Design review of a minibinder against a bacterial DUF433 domain-containing protein

Target sequence: MSTVEPIEVIHPHVERRSGIQGGRPVIKGTRFPVSSIVQNHRRGLSVDEILREFPHLQPAQVYDALSYYYDHREQIDREIEKLTDLERVAQNHPPTLQPTDDTCQGLPR

Starting binder sequence: SADEIFMLFLEEANDRRDIEVFIRWLKAYFGLSSPEDEKLLEELKEAMLYSLTGPLEEDEKNKARIESIYERIKAR

The predicted pose of the binder on its target:
């Protein structure tokens, strides 16, 4: 065999999978999106602080996700802009008093 | 409804902050205050956090665990 073809190894810890996160980039083998790492970093967390927040992650994964982001800035920024604001959803659906009187007497909501 | 909010957070929560929003919402919605209730809420929080970064091959098992804890909360 006279040559071995190079194998491209760009972002080895990031993948996209059909049916996971709507196809958005995730940490390989998980459902954890690159955009979540980006958001934490934007809030001012260092990589070390992100690793403490998510102790199952390894440094290579966090750095690779950030590298992926800088190669795909517009894509990831757009994904972040389209994320559901879950705190606003909770505010707009305030808990009702319990135990018996929510407004639904059946399931059809 | 609580089930609709649960499904939304199960599908869309992506960090501790999101999960803690849901835990606070559940606590208020079901009026949970006992030590047993707090333990169930903490169990749910831990299961949801684990599911975010855990191996994808365990995804259905993790989802089933989360749903089981949620059903126990509803039965309170």
């Amino acid at each position: 065999m006279s040559t071995v073809e190079p194998i491209e190894v760009i972002h080895p810890h990031v993948e996209r999978r059909s049916g996971i996160q709507g196809g958005r980039p995730v940490i390989k083998g998980t459902r954890f999106p690159v955009s979540s790492i980006v958001q934490n970093h934007r809030r001012g967390l260092s990589v070390d602080e992100i690793l403490r927040e998510f102790p199952h992650l390894q440094p290579a994964q966090v750095y690779d996700a950030l590298s992926y982001y800088y190669d795909h800035r517009e894509q990831i920024d757009r994904e972040i802009e389209k994320l559901t604001d879950l705190e606003r959803v909770a505010q707009n659906h305030p808990p009702t008093l319990q135990p018996t009187d929510d407004t639904c007497q059946g399931l059809p909501r | 409804s609580a089930d609709e909010i649960f499904m939304l957070f199960l599908e869309e929560a992506n960090d501790r902050r999101d999960i803690e929003v849901f835990i606070r919402w559940l606590k208020a919605y079901f009026g949970l205050s006992s030590p047993e209730d707090e333990k169930l809420l903490e169990e749910l929080k831990e299961a949801m956090l684990y599911s975010l970064t855990g191996p994808l091959e365990e995804d259905e098992k993790n989802k089933a665990r989360i749903e089981s804890i949620y059903e126990r909360i509803k039965a309170r």

All structures and outcomes here were computed, and none was measured in an experiment.

Trial 1. W25R presumably made the binder inferior to the reference, the best design so far and at this point the starting one. In helix 2, W25 had rested on target A90 and P95 and hydrogen-bonded to the H93 backbone. Arginine reached target Q91 instead, and binder A28 left P95, suggesting that this patch preferred a broad ring.

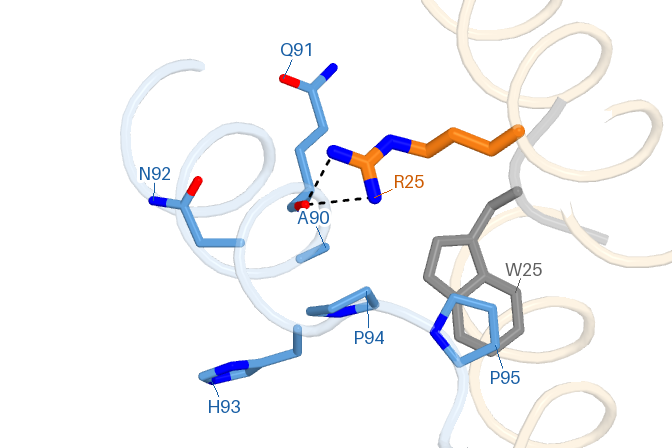
W25R near target A90, Q91, H93 and P95, with the old side chain gray, the new one orange and target residues blue. Only one of the repeated predictions is pictured each time, with dashes for its possible hydrogen bonds; only those that persist from model to model count as bonds in the text.

Trial 2. With Y50T, predicted binding weakened. Y50, in helix 3, had only grazed target H56, and the shorter threonine made no lasting contact. So small a loss did not clearly explain the result.

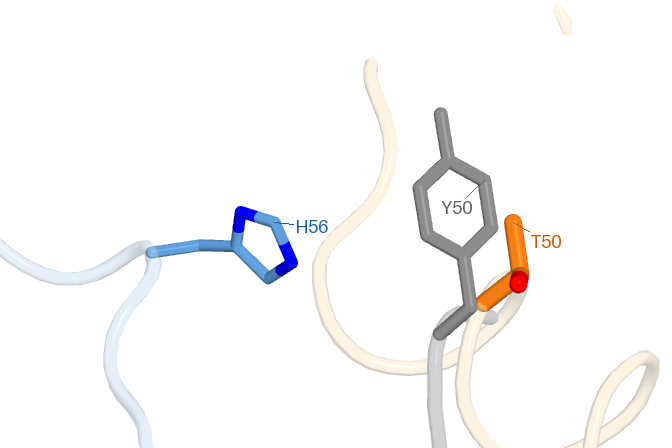
Y50T beside target H56.

Trial 3. For the E4Q variant, computed affinity stayed about level, and the reference was unchanged. Neither side chain engaged the target steadily from helix 1, so the charge there probably mattered little.

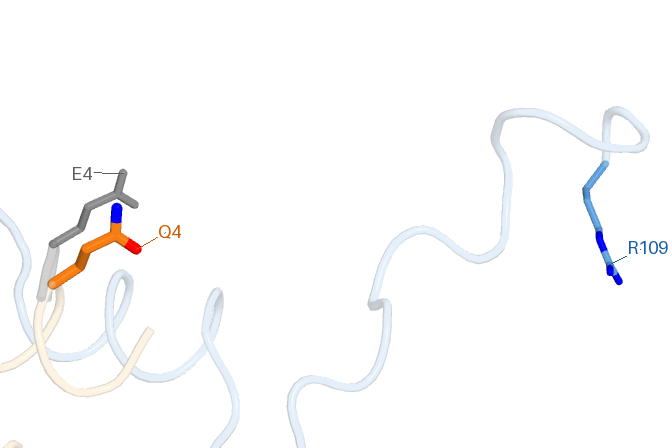
E4Q with target R109.

Trial 4. E12D with A13G presumably left the binder far inferior, and it could no longer be placed reliably on the target. E12 had hydrogen-bonded to target T84 and lain against L86, which A13 just brushed. Aspartate's shorter reach or glycine's flexibility may have unsettled the end of helix 1.

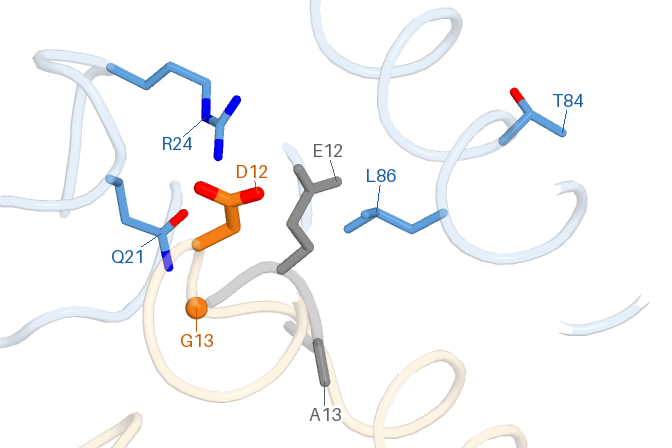
E12D and A13G near target Q21, R24, T84 and L86.

Trial 5. With R16N and V21K, both in helix 2, modelled binding weakened. Asparagine reduced the salt bridge with target E53 to a hydrogen bond and touched F54, while lysine lay against target E87 as valine had. The lost charge pair was a plausible cause, though the replacements were not separated.

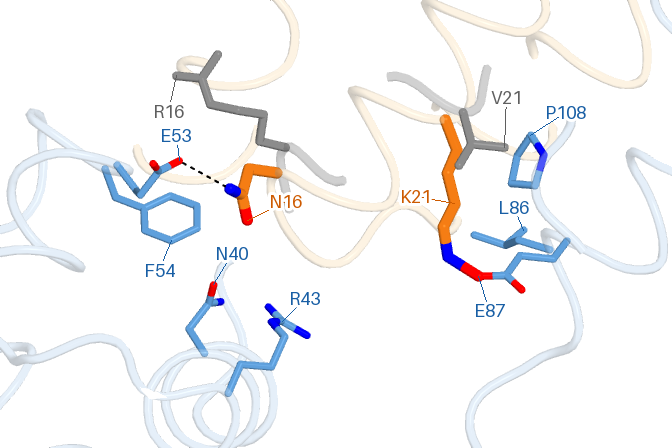
R16N and V21K near target E53, F54 and E87.

Trial 6. For the L52R and L56E variant, predicted affinity fell sharply, and no dependable bound arrangement emerged. L52, in helix 3, had lain on target F32. L56, in helix 4, had nestled among target R17, I20, G29 and T30. Both leucines also made backbone hydrogen bonds to the target, and charges probably suited their close-fitting sites poorly.

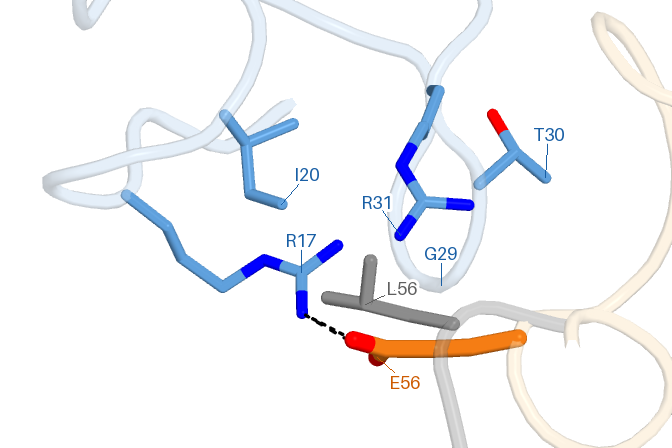
L56E among target R17, I20, G29, T30 and R31.

Trial 7. L52K alone presumably made the binder inferior to the reference. Lysine preserved the backbone hydrogen bond with target F32 but no longer packed against it, implying that leucine's nonpolar side chain contributed in its own right.

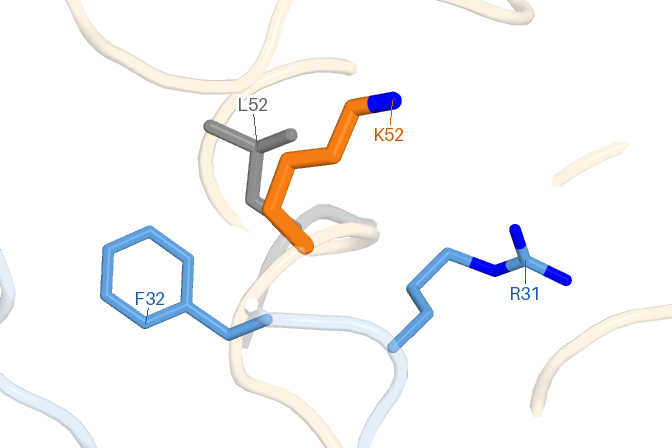
L52K beside target R31 and F32.

Trial 8. With D59Y, predicted binding improved, and this design became the reference. In helix 4, a salt bridge to target R31 gave way to tyrosine packing against that arginine, whose flat charged group can pair well with an aromatic ring. Binder D15 also gained a hydrogen bond to target N40, binder R16 gained one to the target E53 backbone, and binder L49 met target F54, while binder T53 lost its bond to target H56. The benefit may therefore have been spread across the interface.

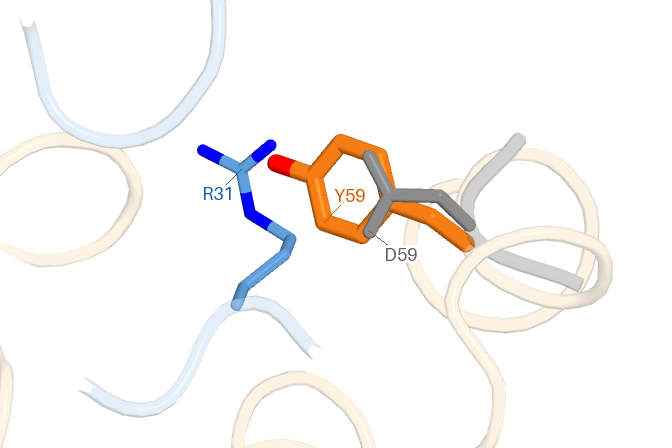
D59Y beside target R31.

Trial 9. For the R17G variant, computed affinity fell steeply. Binder R17 had packed against target R43 despite their like charges, whereas glycine made no steady contact. The binder also lost its D15 bond to target N40 and its L52 packing on target F32. Beyond removing a contact, glycine may have loosened helix 2.

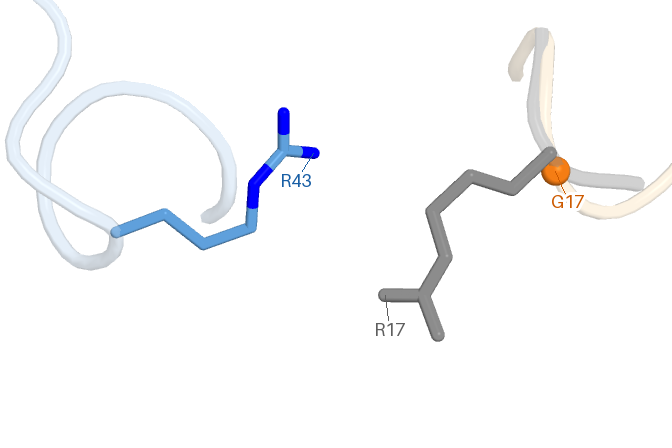
R17G beside target R43.

Trial 10. G31F with S51W presumably gave an inferior binder. G31, in a loop, had skimmed target L97, and phenylalanine found no stable partner. Tryptophan in helix 3 pressed on target R31, which serine had scarcely reached, but binder L56 lost its contact with that arginine. Crowding there or the loss of a flexible loop glycine could have been responsible.

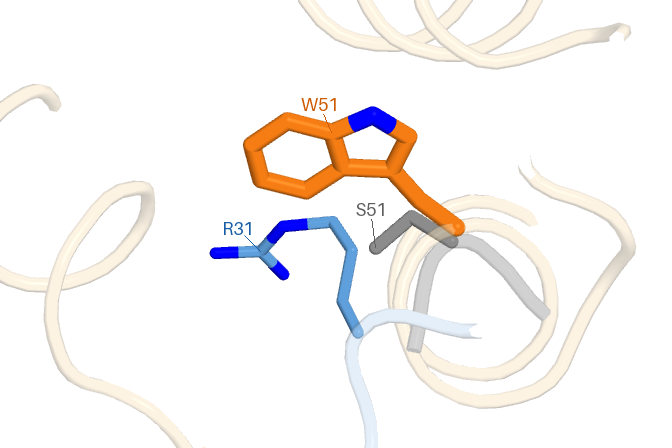
S51W beside target R31.

Trial 11. With N14E and Y59A, modelled binding weakened greatly. In the loop after helix 1, N14 had hydrogen-bonded to target Q21 and, through a backbone bond, to S36. Glutamate gave these up for a salt bridge to target R24, staying on P33 and touching L83. Alanine no longer reached target R31. The new charge pair apparently could not offset the combined losses.

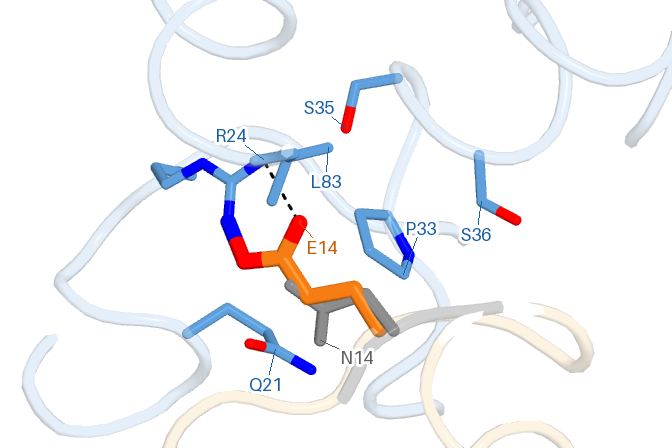
N14E near target Q21, R24, P33, S36 and L83.

Trial 12. For the L56A variant, predicted affinity fell. Alanine retained the backbone hydrogen bond with target G29 and the contact with T30, but could not reach target R17, I20 or R31. The site seemed to need a larger side chain to fill it.

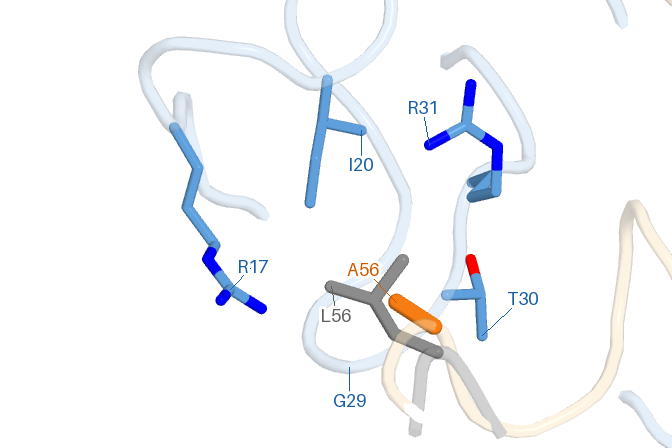
L56A among target R17, I20, G29, T30 and R31.

Trial 13. V21I presumably left the binder on par with the reference and was not adopted. Isoleucine sat against target E87 as valine had, so its extra carbon appeared to be tolerated without adding anything useful.

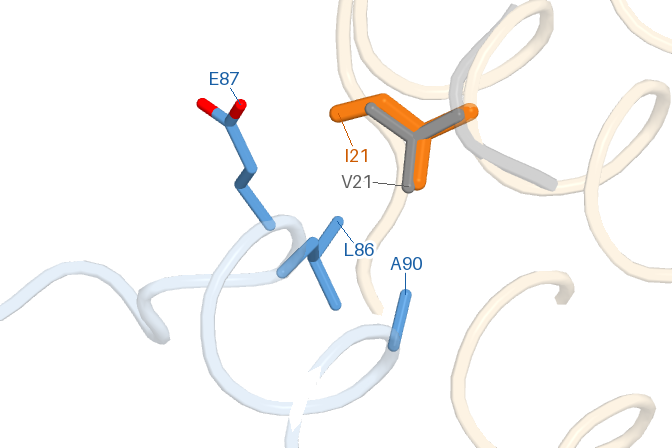
V21I near target L86, E87 and A90.

Trial 14. With R16E, computed binding weakened. Arginine's salt bridge, backbone hydrogen bond and packing with target E53 were exchanged for an acid facing an acid. Together with trial 5, this suggested a preference for positive charge at binder position 16.

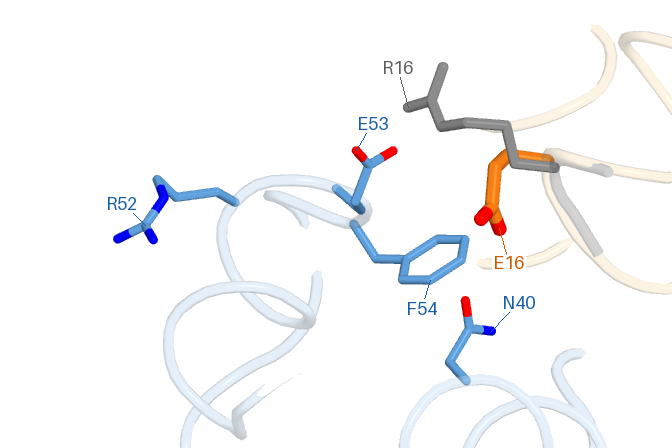
R16E near target N40, R52, E53 and F54.

Trial 15. For the E4F and Y29E variant, predicted affinity rose, and both replacements entered the reference. Phenylalanine packed on target H93 from a previously idle position. Glutamate, late in helix 2, stayed against target P95 and added hydrogen bonds to the side chain and backbone of T96. Either the ring contact or the polar bonds could have supplied the gain.

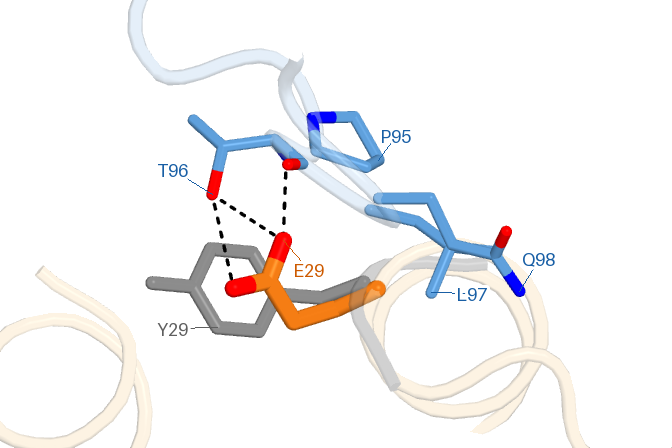
Y29E near target P95, T96, L97 and Q98.

Trial 16. R17K with L52D presumably made the binder far inferior. Lysine remained near target R43 without packing on it and formed a salt bridge with target E87. Aspartate kept the backbone bonds and F32 contact of leucine and added a salt bridge to target R31. However, binder N14 lost its hydrogen bonds to target Q21 and S36, and binder R16 lost its bond to the target E53 backbone. The new charge pairs may have drawn the binder out of its better fit.

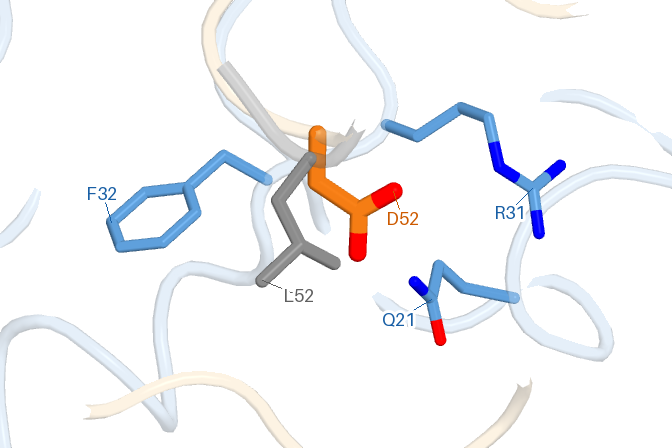
L52D near target Q21, R31 and F32.

Trial 17. With A28N and Y59E, modelled binding weakened. Asparagine touched target P95 as alanine had, and glutamate swapped ring packing on target R31 for a salt bridge. This agreed with the preference for tyrosine over an acid in trial 8, although A28N may have contributed.

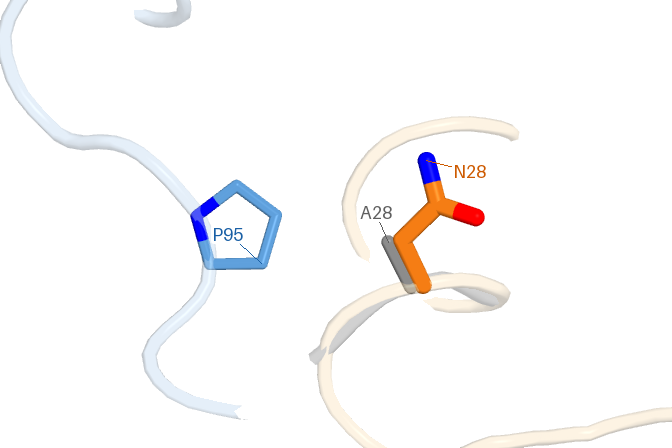
A28N beside target P95.

Trial 18. For the L49I and L56I variant, predicted affinity stayed about level, and the reference stood. I49 still met target F54, and I56 preserved leucine's contacts while adding target T30. Nonpolar side chains of equal size seemed interchangeable, at least in this pairing.

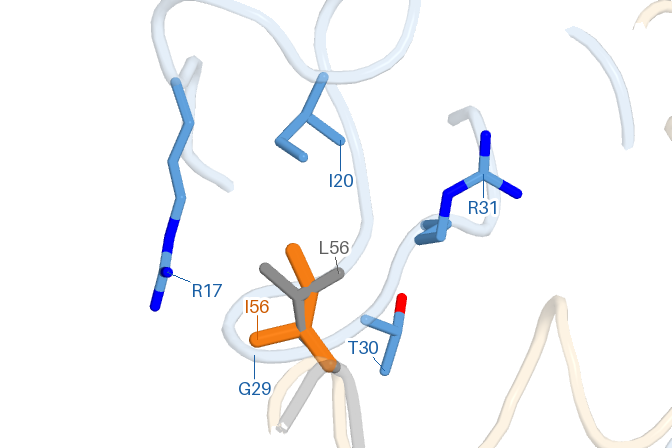
L56I among target R17, I20, G29, T30 and R31.

The best design overall came from trial 15 and carried E4F, Y29E and D59Y. It was predicted to bind far better than the starting design, with a confidently modelled interface.

Final binder sequence: SADFIFMLFLEEANDRRDIEVFIRWLKAEFGLSSPEDEKLLEELKEAMLYSLTGPLEEYEKNKARIESIYERIKAR

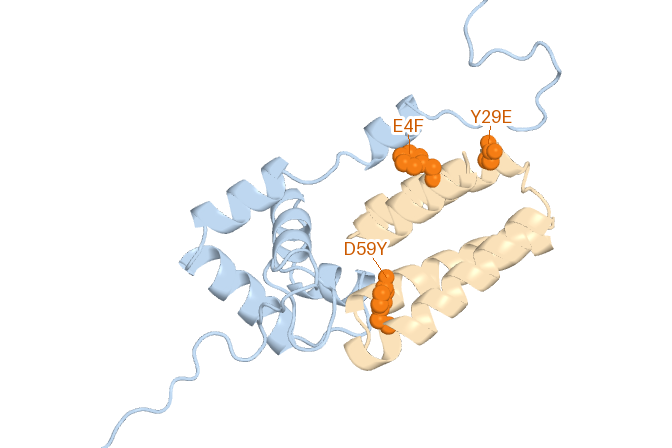
The final complex, with the target pale blue, the binder pale orange and side chains that differ from the start as orange spheres.

For this target, the predictions favored nonpolar packing along the target stretch from G29 to F32: leucine at binder position 52, and leucine or possibly isoleucine at 56, both also making backbone hydrogen bonds. Tyrosine at binder 59 did better than an acid against target R31. The neighbouring surface around target F54 was covered by binder L49 and T53, with binder Y50 worth retaining beside target H56.

In the polar part of the interface, the predictions favored arginine at binder 16 for target E53 and at binder 17 against target R43. Binder N14 and D15 supplied hydrogen bonds and a salt bridge, though neither was tested alone. Binder L8, F9 and E12 gathered around target L86, and the target stretch from A90 to T96 suited binder W25 along with the F4 and E29 pair.

The predictions argued against shrinking binder positions 17, 50 or 56, putting charge at 52, exchanging W25 for arginine or reversing the charge at 16. Glycine at 13 and added bulk at 31 and 51 were also suspect, though tried only in pairs. Variants that gained a salt bridge while giving up existing packing or hydrogen bonds were repeatedly predicted to bind less well.